**Supplementary Note: Computed mutational series of a nanobody (VHH) against a bacterial cupin**

Target, bacterial cupin (possibly one domain of the full protein): MKKITVKRLEDEELCKRGIFSWPIWEKEVSKFSWIYSEEEACYIVDGKATVTPLDGQHAISVSSGDYVVFPAGLECIWEIHEAIKKHFNFE
Starting nanobody, 118 residues: QVKLEESGGGLVQAGGSLRLSCAASGRTFSDLSFGWFRQTPGKERELVAAIGQNPSKTHYADSVKGRFTISRDNAKSTVYLQMNSLKPEDTAVYYCAAQEYPEAKIYWGPGTQVTVSS

Computed backbone of the complex, before any changes:
Amino acid sequence: MKKITVKRLEDEELCKRGIFSWPIWEKEVSKFSWIYSEEEACYIVDGKATVTPLDGQHAISVSSGDYVVFPAGLECIWEIHEAIKKHFNFE
Amino acid sequence: QVKLEESGGGLVQAGGSLRLSCAASGRTFSDLSFGWFRQTPGKERELVAAIGQNPSKTHYADSVKGRFTISRDNAKSTVYLQMNSLKPEDTAVYYCAAQEYPEAKIYWGPGTQVTVSS
Repeated sequence: MKKITVKRLEDEELCKRGIFSWPIWEKEVSKFSWIYSEEEACYIVDGKATVTPLDGQHAISVSSGDYVVFPAGLECIWEIHEAIKKHFNFE
Repeated sequence: QVKLEESGGGLVQAGGSLRLSCAASGRTFSDLSFGWFRQTPGKERELVAAIGQNPSKTHYADSVKGRFTISRDNAKSTVYLQMNSLKPEDTAVYYCAAQEYPEAKIYWGPGTQVTVSS
């Protein structure tokens, strides 16, 4: 099963991983489909969104401070409720 | 914006092979990631294979692992699906899909029919 993981990392760990040097992506309030051809890790700087997997798994909410990993092969719908700013990296 | 055109579909005997091509235009090809989907009438489409901007980053549905290979040729702006050891169950319309990270949008081709006879 392809599972989205969400956790809160301490500041020391964020710095150790170099997350704030990852590229930034921003997106306004919107709704769109997405396919993860590769694993993506991201850190939500600002905003709120719901991500709904198309395989029947429960939707998850993401917001400021969340560290989120999207697995390869995931199909989902993003619904952005408050404009998102995130750092992202492909593993 | 992104225009996709599939080719290479057709009728093939079980056990045979086909190679699908998806030509992409309208945006810088190397910025796109791609997927092949398939659909039979009355059923939901399913992801068959996906390839990232990095060609070594691929994903396959369990039903096609070991038989299908996705690849991309950035110089030709084309994505391929090599389909080997075809089965009647592989009969479907095959769609190429492309996505571009900044746009957060999926673009679809018109599809190409693959029919595998027993």

Everything reported here, structures and outcomes alike, was computed; nothing was measured. Residues were numbered sequentially along each chain as shown. Cupins share a β-barrel fold, and the site considered here lay largely on strands. Its centre was hydrophobic and aromatic (target Trp25, Phe32, Trp34, Ile35 and Phe88), with charged target residues around it (Lys27, Glu40, Glu75 and Lys86) and a loop carrying Ser37 and Glu38 to one side.

In the starting model, CDR3 of the nanobody covered the centre through Gln99, Tyr101, Ala104 and Ile106. CDR2 lay over the periphery: Ala50 against target Ser37, Lys57 against Glu38, and His59 against Ala72 and Gly73. Framework residues Phe37 and Arg45 reached target Glu75, Arg45 through a salt bridge. Each design below was made from the template, meaning the best design up to that point.

1. Design 1 carried the CDR3 mutation Q99I. Its predicted affinity was far lower, and the starting nanobody remained the template. Gln99 had packed on target Trp34 and Ile35, and its side chain had hydrogen-bonded to the backbone of Ile35. With Ile99 the model gave no reliable placement. A likely reason is that isoleucine, being nonpolar, could not replace that hydrogen bond.

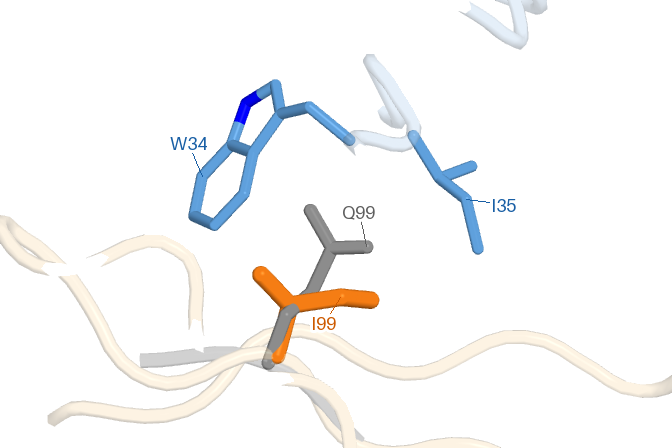
Q99I, with the original side chain in gray, the new one in orange and target Trp34 and Ile35 in blue, the variant laid onto the earlier design's pose. Only one of the repeated predictions is pictured each time, with dashes for its possible hydrogen bonds; the discussion ignores those that don't recur across predictions.

2. Design 2 combined A50N in CDR2 with Y101R in CDR3. It came out far behind in the prediction, and the template was unchanged. Ala50 had packed on target Ser37. Tyr101 had sat among Trp25, Trp34, Phe88 and Phe90, with hydrogen bonds to Glu40 and Lys86. Neither new residue could be placed with confidence. Arginine may have suited this largely aromatic pocket poorly because of its charge, but the two mutations were not separated.

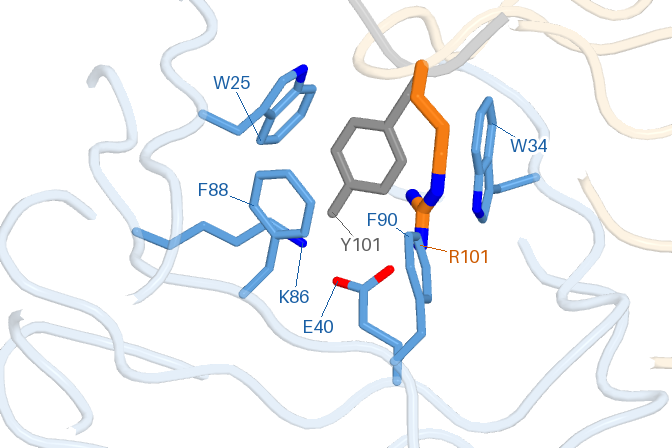
Y101R, with target Trp25, Trp34, Glu40, Lys86, Phe88 and Phe90, the variant laid onto the earlier design's pose.

3. Design 3 carried G52A in CDR2. The mutation was predicted to improve binding by a large margin, and G52A entered the template. Gly52 had only grazed target Ser37, whereas Ala52 packed on the neighbouring Glu38. The added methyl group probably supplied a small contact surface that glycine lacks.

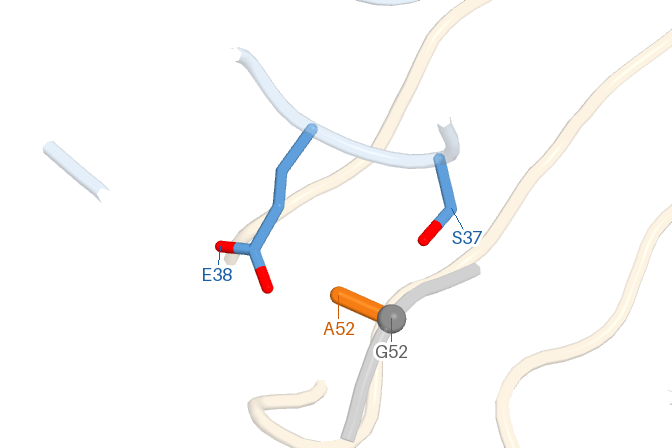
G52A, with target Ser37 and Glu38.

4. Design 4 joined E100S + Y101M, adjacent mutations in CDR3. Predicted affinity was higher, and both were carried forward. Residue 100 stayed at the edge of target Trp34 throughout. Met101 kept the packing on Trp25, Trp34 and Phe88 and made a backbone hydrogen bond to Trp25, but the tyrosine's contacts with Glu40, Lys86 and Phe90 were gone. Elsewhere, Leu47 now packed on target Ile35 and Ala104 on Lys27, while salt bridges from Arg45 to Glu75 and from Lys57 to Glu38 disappeared. With contacts both won and lost, the model did not explain the gain, nor could it be assigned to either mutation.

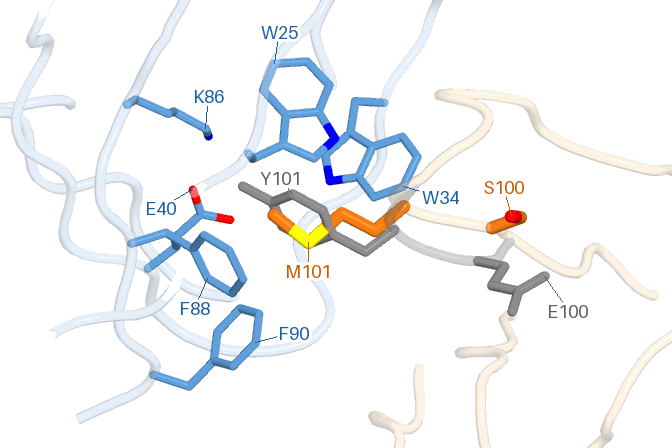
E100S + Y101M, with target Trp25, Trp34, Glu40, Lys86, Phe88 and Phe90.

5. Design 5 tested P102I in CDR3. It was predicted to impair binding, and the template stood. Pro102 had lain at the margin of target Trp25; Ile102 instead brushed Lys27, and the packing of Leu47 on Ile35 was lost. Isoleucine lacks proline's rigid ring, so the loop may have been held less firmly.

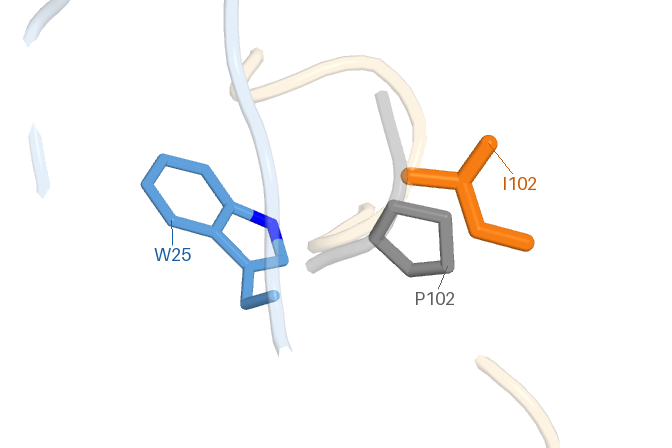
P102I, with target Trp25.

6. Design 6 returned to Q99I, now on the updated template. Again predicted affinity was far lower, and the mutation was not kept. Gln99 had retained its packing on target Trp34 and Ile35 and its side-chain hydrogen bond to the Ile35 backbone. This time the nanobody moved on the target, Ile99 settled against nothing consistently, and Leu47 lost Ile35. The loss of a polar side chain able to hydrogen-bond remained the likeliest cause.

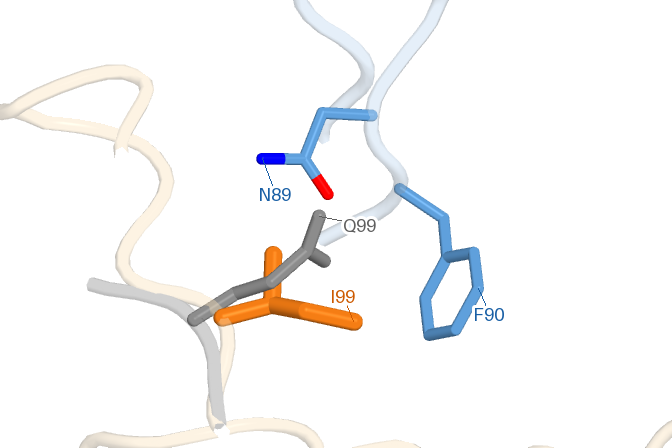
Q99I on the updated template, with target Asn89 and Phe90, the old binder laid onto the new pose.

7. Design 7 carried I51V in CDR2. The prediction put it level with the template, which was retained. Both side chains merely skirted target Ser37. The two are similar in size and equally nonpolar, which probably accounts for the small effect.

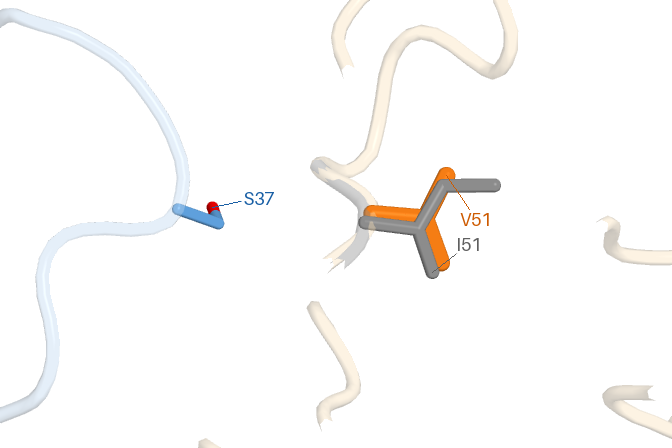
I51V, with target Ser37.

8. Design 8 placed a different residue at the same position, I51Y. It fell far behind the template in the prediction and was set aside. Ile51 had made only marginal contact with target Ser37, and the model with Tyr51 was too uncertain for its contacts to be read. The much bulkier tyrosine may not have been accommodated there.

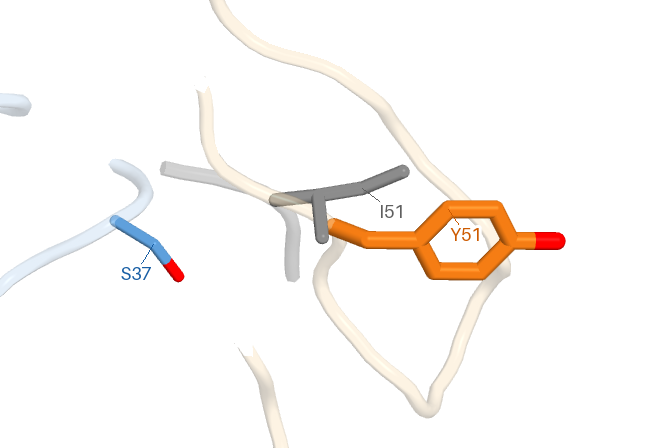
I51Y, with target Ser37.

9. Design 9 paired K57Y in CDR2 with I106L in CDR3. Binding was predicted to be greatly impaired, and neither mutation was kept. Lys57 had packed on target Glu38, and Ile106 on Ser33, Trp34 and Ile35; no dependable position was found for either replacement. Tyrosine lacks the positive charge that lysine presented to Glu38, which may have contributed, but the share of each mutation is unknown.

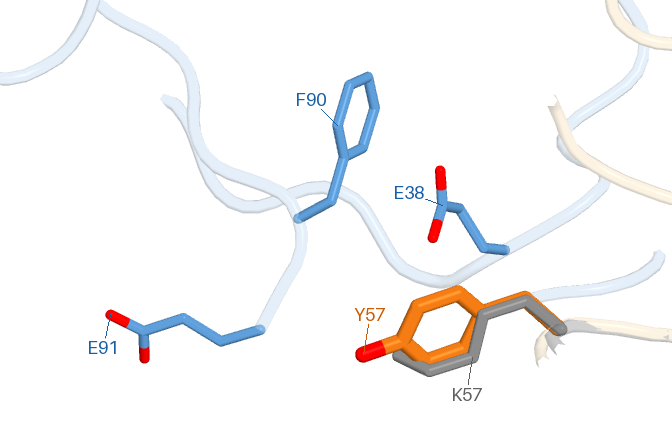
K57Y, with target Glu38, Phe90 and Glu91, the variant laid onto the earlier design's pose.

10. Design 10 carried H59G in CDR2. Its predicted affinity was much lower, so His59 stayed. That histidine had packed on target Ala72 and Gly73, and the model with Gly59 did not settle on a trustworthy arrangement. Glycine has no side chain with which to fill the same space, a plausible reason for the loss.

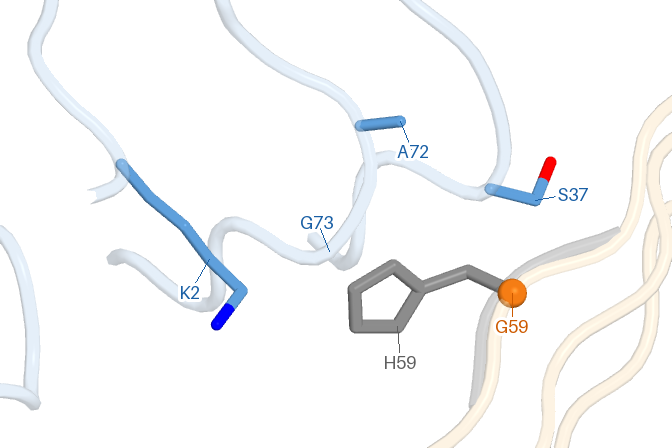
H59G, with target Lys2, Ser37, Ala72 and Gly73, the variant laid onto the earlier design's pose.

11. Design 11 changed the alanine introduced earlier in CDR2, as A52Q. It came out far behind in the prediction, and Ala52 was retained. Ala52 had packed on target Glu38; Gln52 had no confidently modelled contacts. Glutamine is longer and more polar, and the space beside Glu38 may have favoured a small residue.

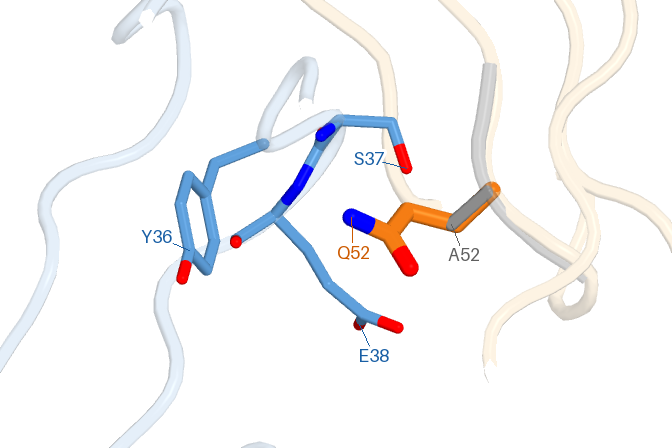
A52Q, with target Tyr36, Ser37 and Glu38, the variant laid onto the earlier design's pose.

12. Design 12 carried M101L in CDR3. Predicted affinity was far lower, and Met101 stayed in the template. Yet the listed contacts were identical: both residues packed on target Trp25, Trp34 and Phe88 and made a backbone hydrogen bond to Trp25. The contacts therefore offered no explanation for the difference.

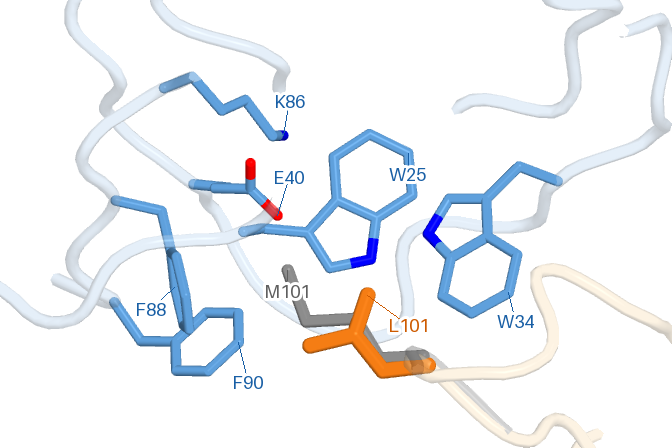
M101L, with target Trp25, Trp34, Glu40, Lys86, Phe88 and Phe90.

13. Design 13 carried I106V in CDR3. The mutation was predicted to impair binding severely, and the template was unaltered. Ile106 had packed on target Ser33, Trp34 and Ile35, while the pose with Val106 could not be trusted. Valine is slightly smaller, so it may have filled this hydrophobic contact less completely.

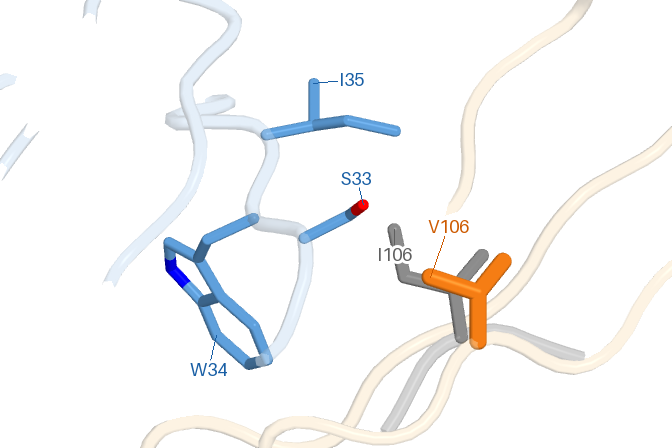
I106V, with target Ser33, Trp34 and Ile35, the variant laid onto the earlier design's pose.

14. Design 14 carried S100Y in CDR3. Predicted affinity was higher, and Tyr100 joined the template. Both serine and tyrosine touched target Trp34 only in passing, and no other contact change was noted. The source of the gain was thus not visible in the contacts.

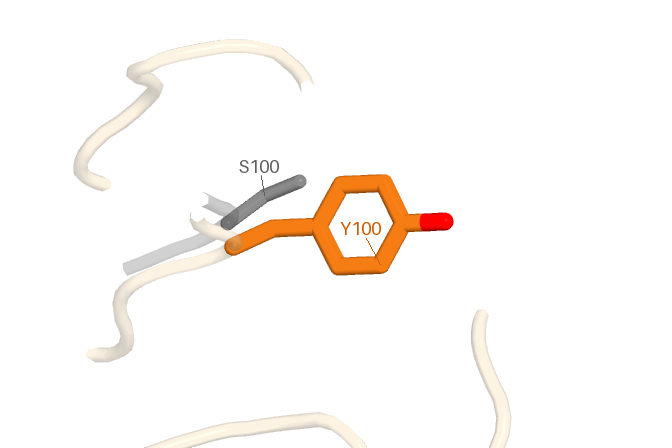
S100Y, with no target residue close enough to be drawn.

15. Design 15 carried K105M in CDR3. It was predicted to bind about as well as the template, which was kept. Lys105 and Met105 alike stayed at the fringe of target Trp34. Removing the positive charge probably mattered little because the side chain was hardly engaged with the target.

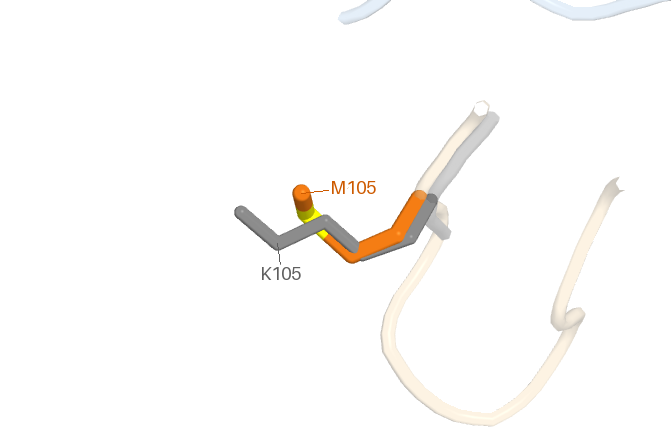
K105M, with no target residue close enough to be drawn.

16. Design 16 carried A104M in CDR3. It ended far behind the template in the prediction and was not adopted. Ala104 had packed on target Lys27 and Phe32. Met104 kept both and added Trp25 and Trp34, and Phe37 gained Glu75, but the backbone hydrogen bond from Met101 to Trp25 was lost. The larger side chain may have crowded its neighbours, outweighing the extra packing.

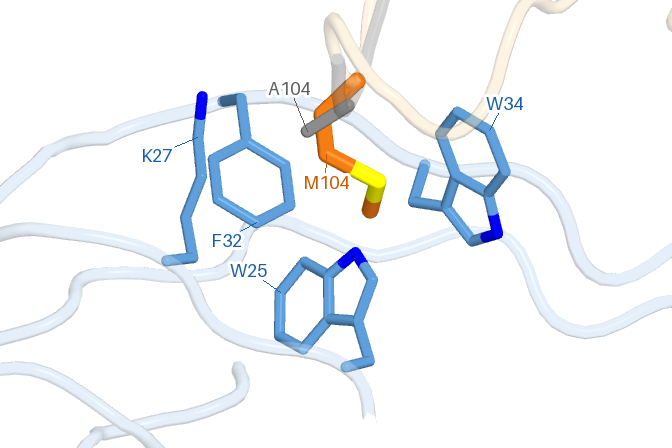
A104M, with target Trp25, Lys27, Phe32 and Trp34.

The best design overall was therefore design 14, which differed from the starting nanobody by G52A + E100Y + Y101M. Its predicted affinity was far higher than that of the start, and its interface was modelled with confidence.

Final nanobody: QVKLEESGGGLVQAGGSLRLSCAASGRTFSDLSFGWFRQTPGKERELVAAIAQNPSKTHYADSVKGRFTISRDNAKSTVYLQMNSLKPEDTAVYYCAAQYMPEAKIYWGPGTQVTVSS

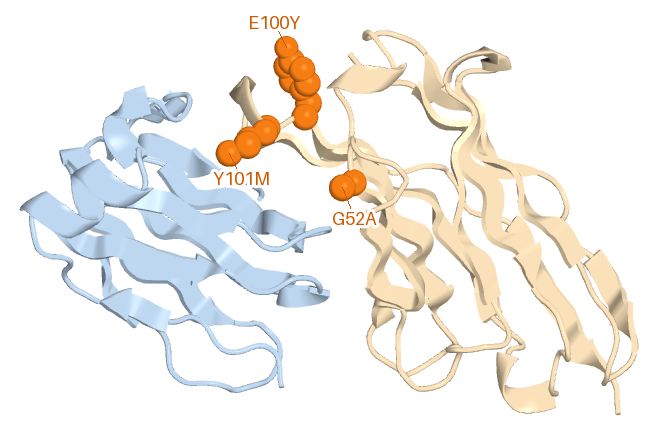
The whole final complex, with the target in pale blue, the nanobody in pale orange and the side chains that differ from the start as orange spheres.

For this target, the predictions favor a CDR3 that covers the hydrophobic strands closely. Position 99 calls for a polar side chain that can hydrogen-bond to the backbone of target Ile35; isoleucine failed there in two templates. Position 106, against Ser33 and Ile35, favors isoleucine over the smaller valine. Position 104, over Lys27 and Phe32, favors small alanine over methionine. At position 101, beside Trp25, Trp34 and Phe88, methionine is clearly preferred to leucine, though its advantage over tyrosine was seen only together with E100S. Tyrosine is preferred to serine at position 100, for reasons the contacts do not show, and proline to isoleucine at position 102.

In CDR2, the predictions favor a small alanine at position 52 near Glu38, and histidine rather than glycine at position 59 against Ala72 and Gly73. Position 51 accepts isoleucine or valine but not bulky tyrosine. Keeping Ala50 and Lys57 is the cautious choice, since each was changed only alongside another mutation. Position 105 appears free to vary, at least between lysine and methionine. Above all, extra contacts are no guarantee of a better prediction: A104M gained packing and still fell far behind.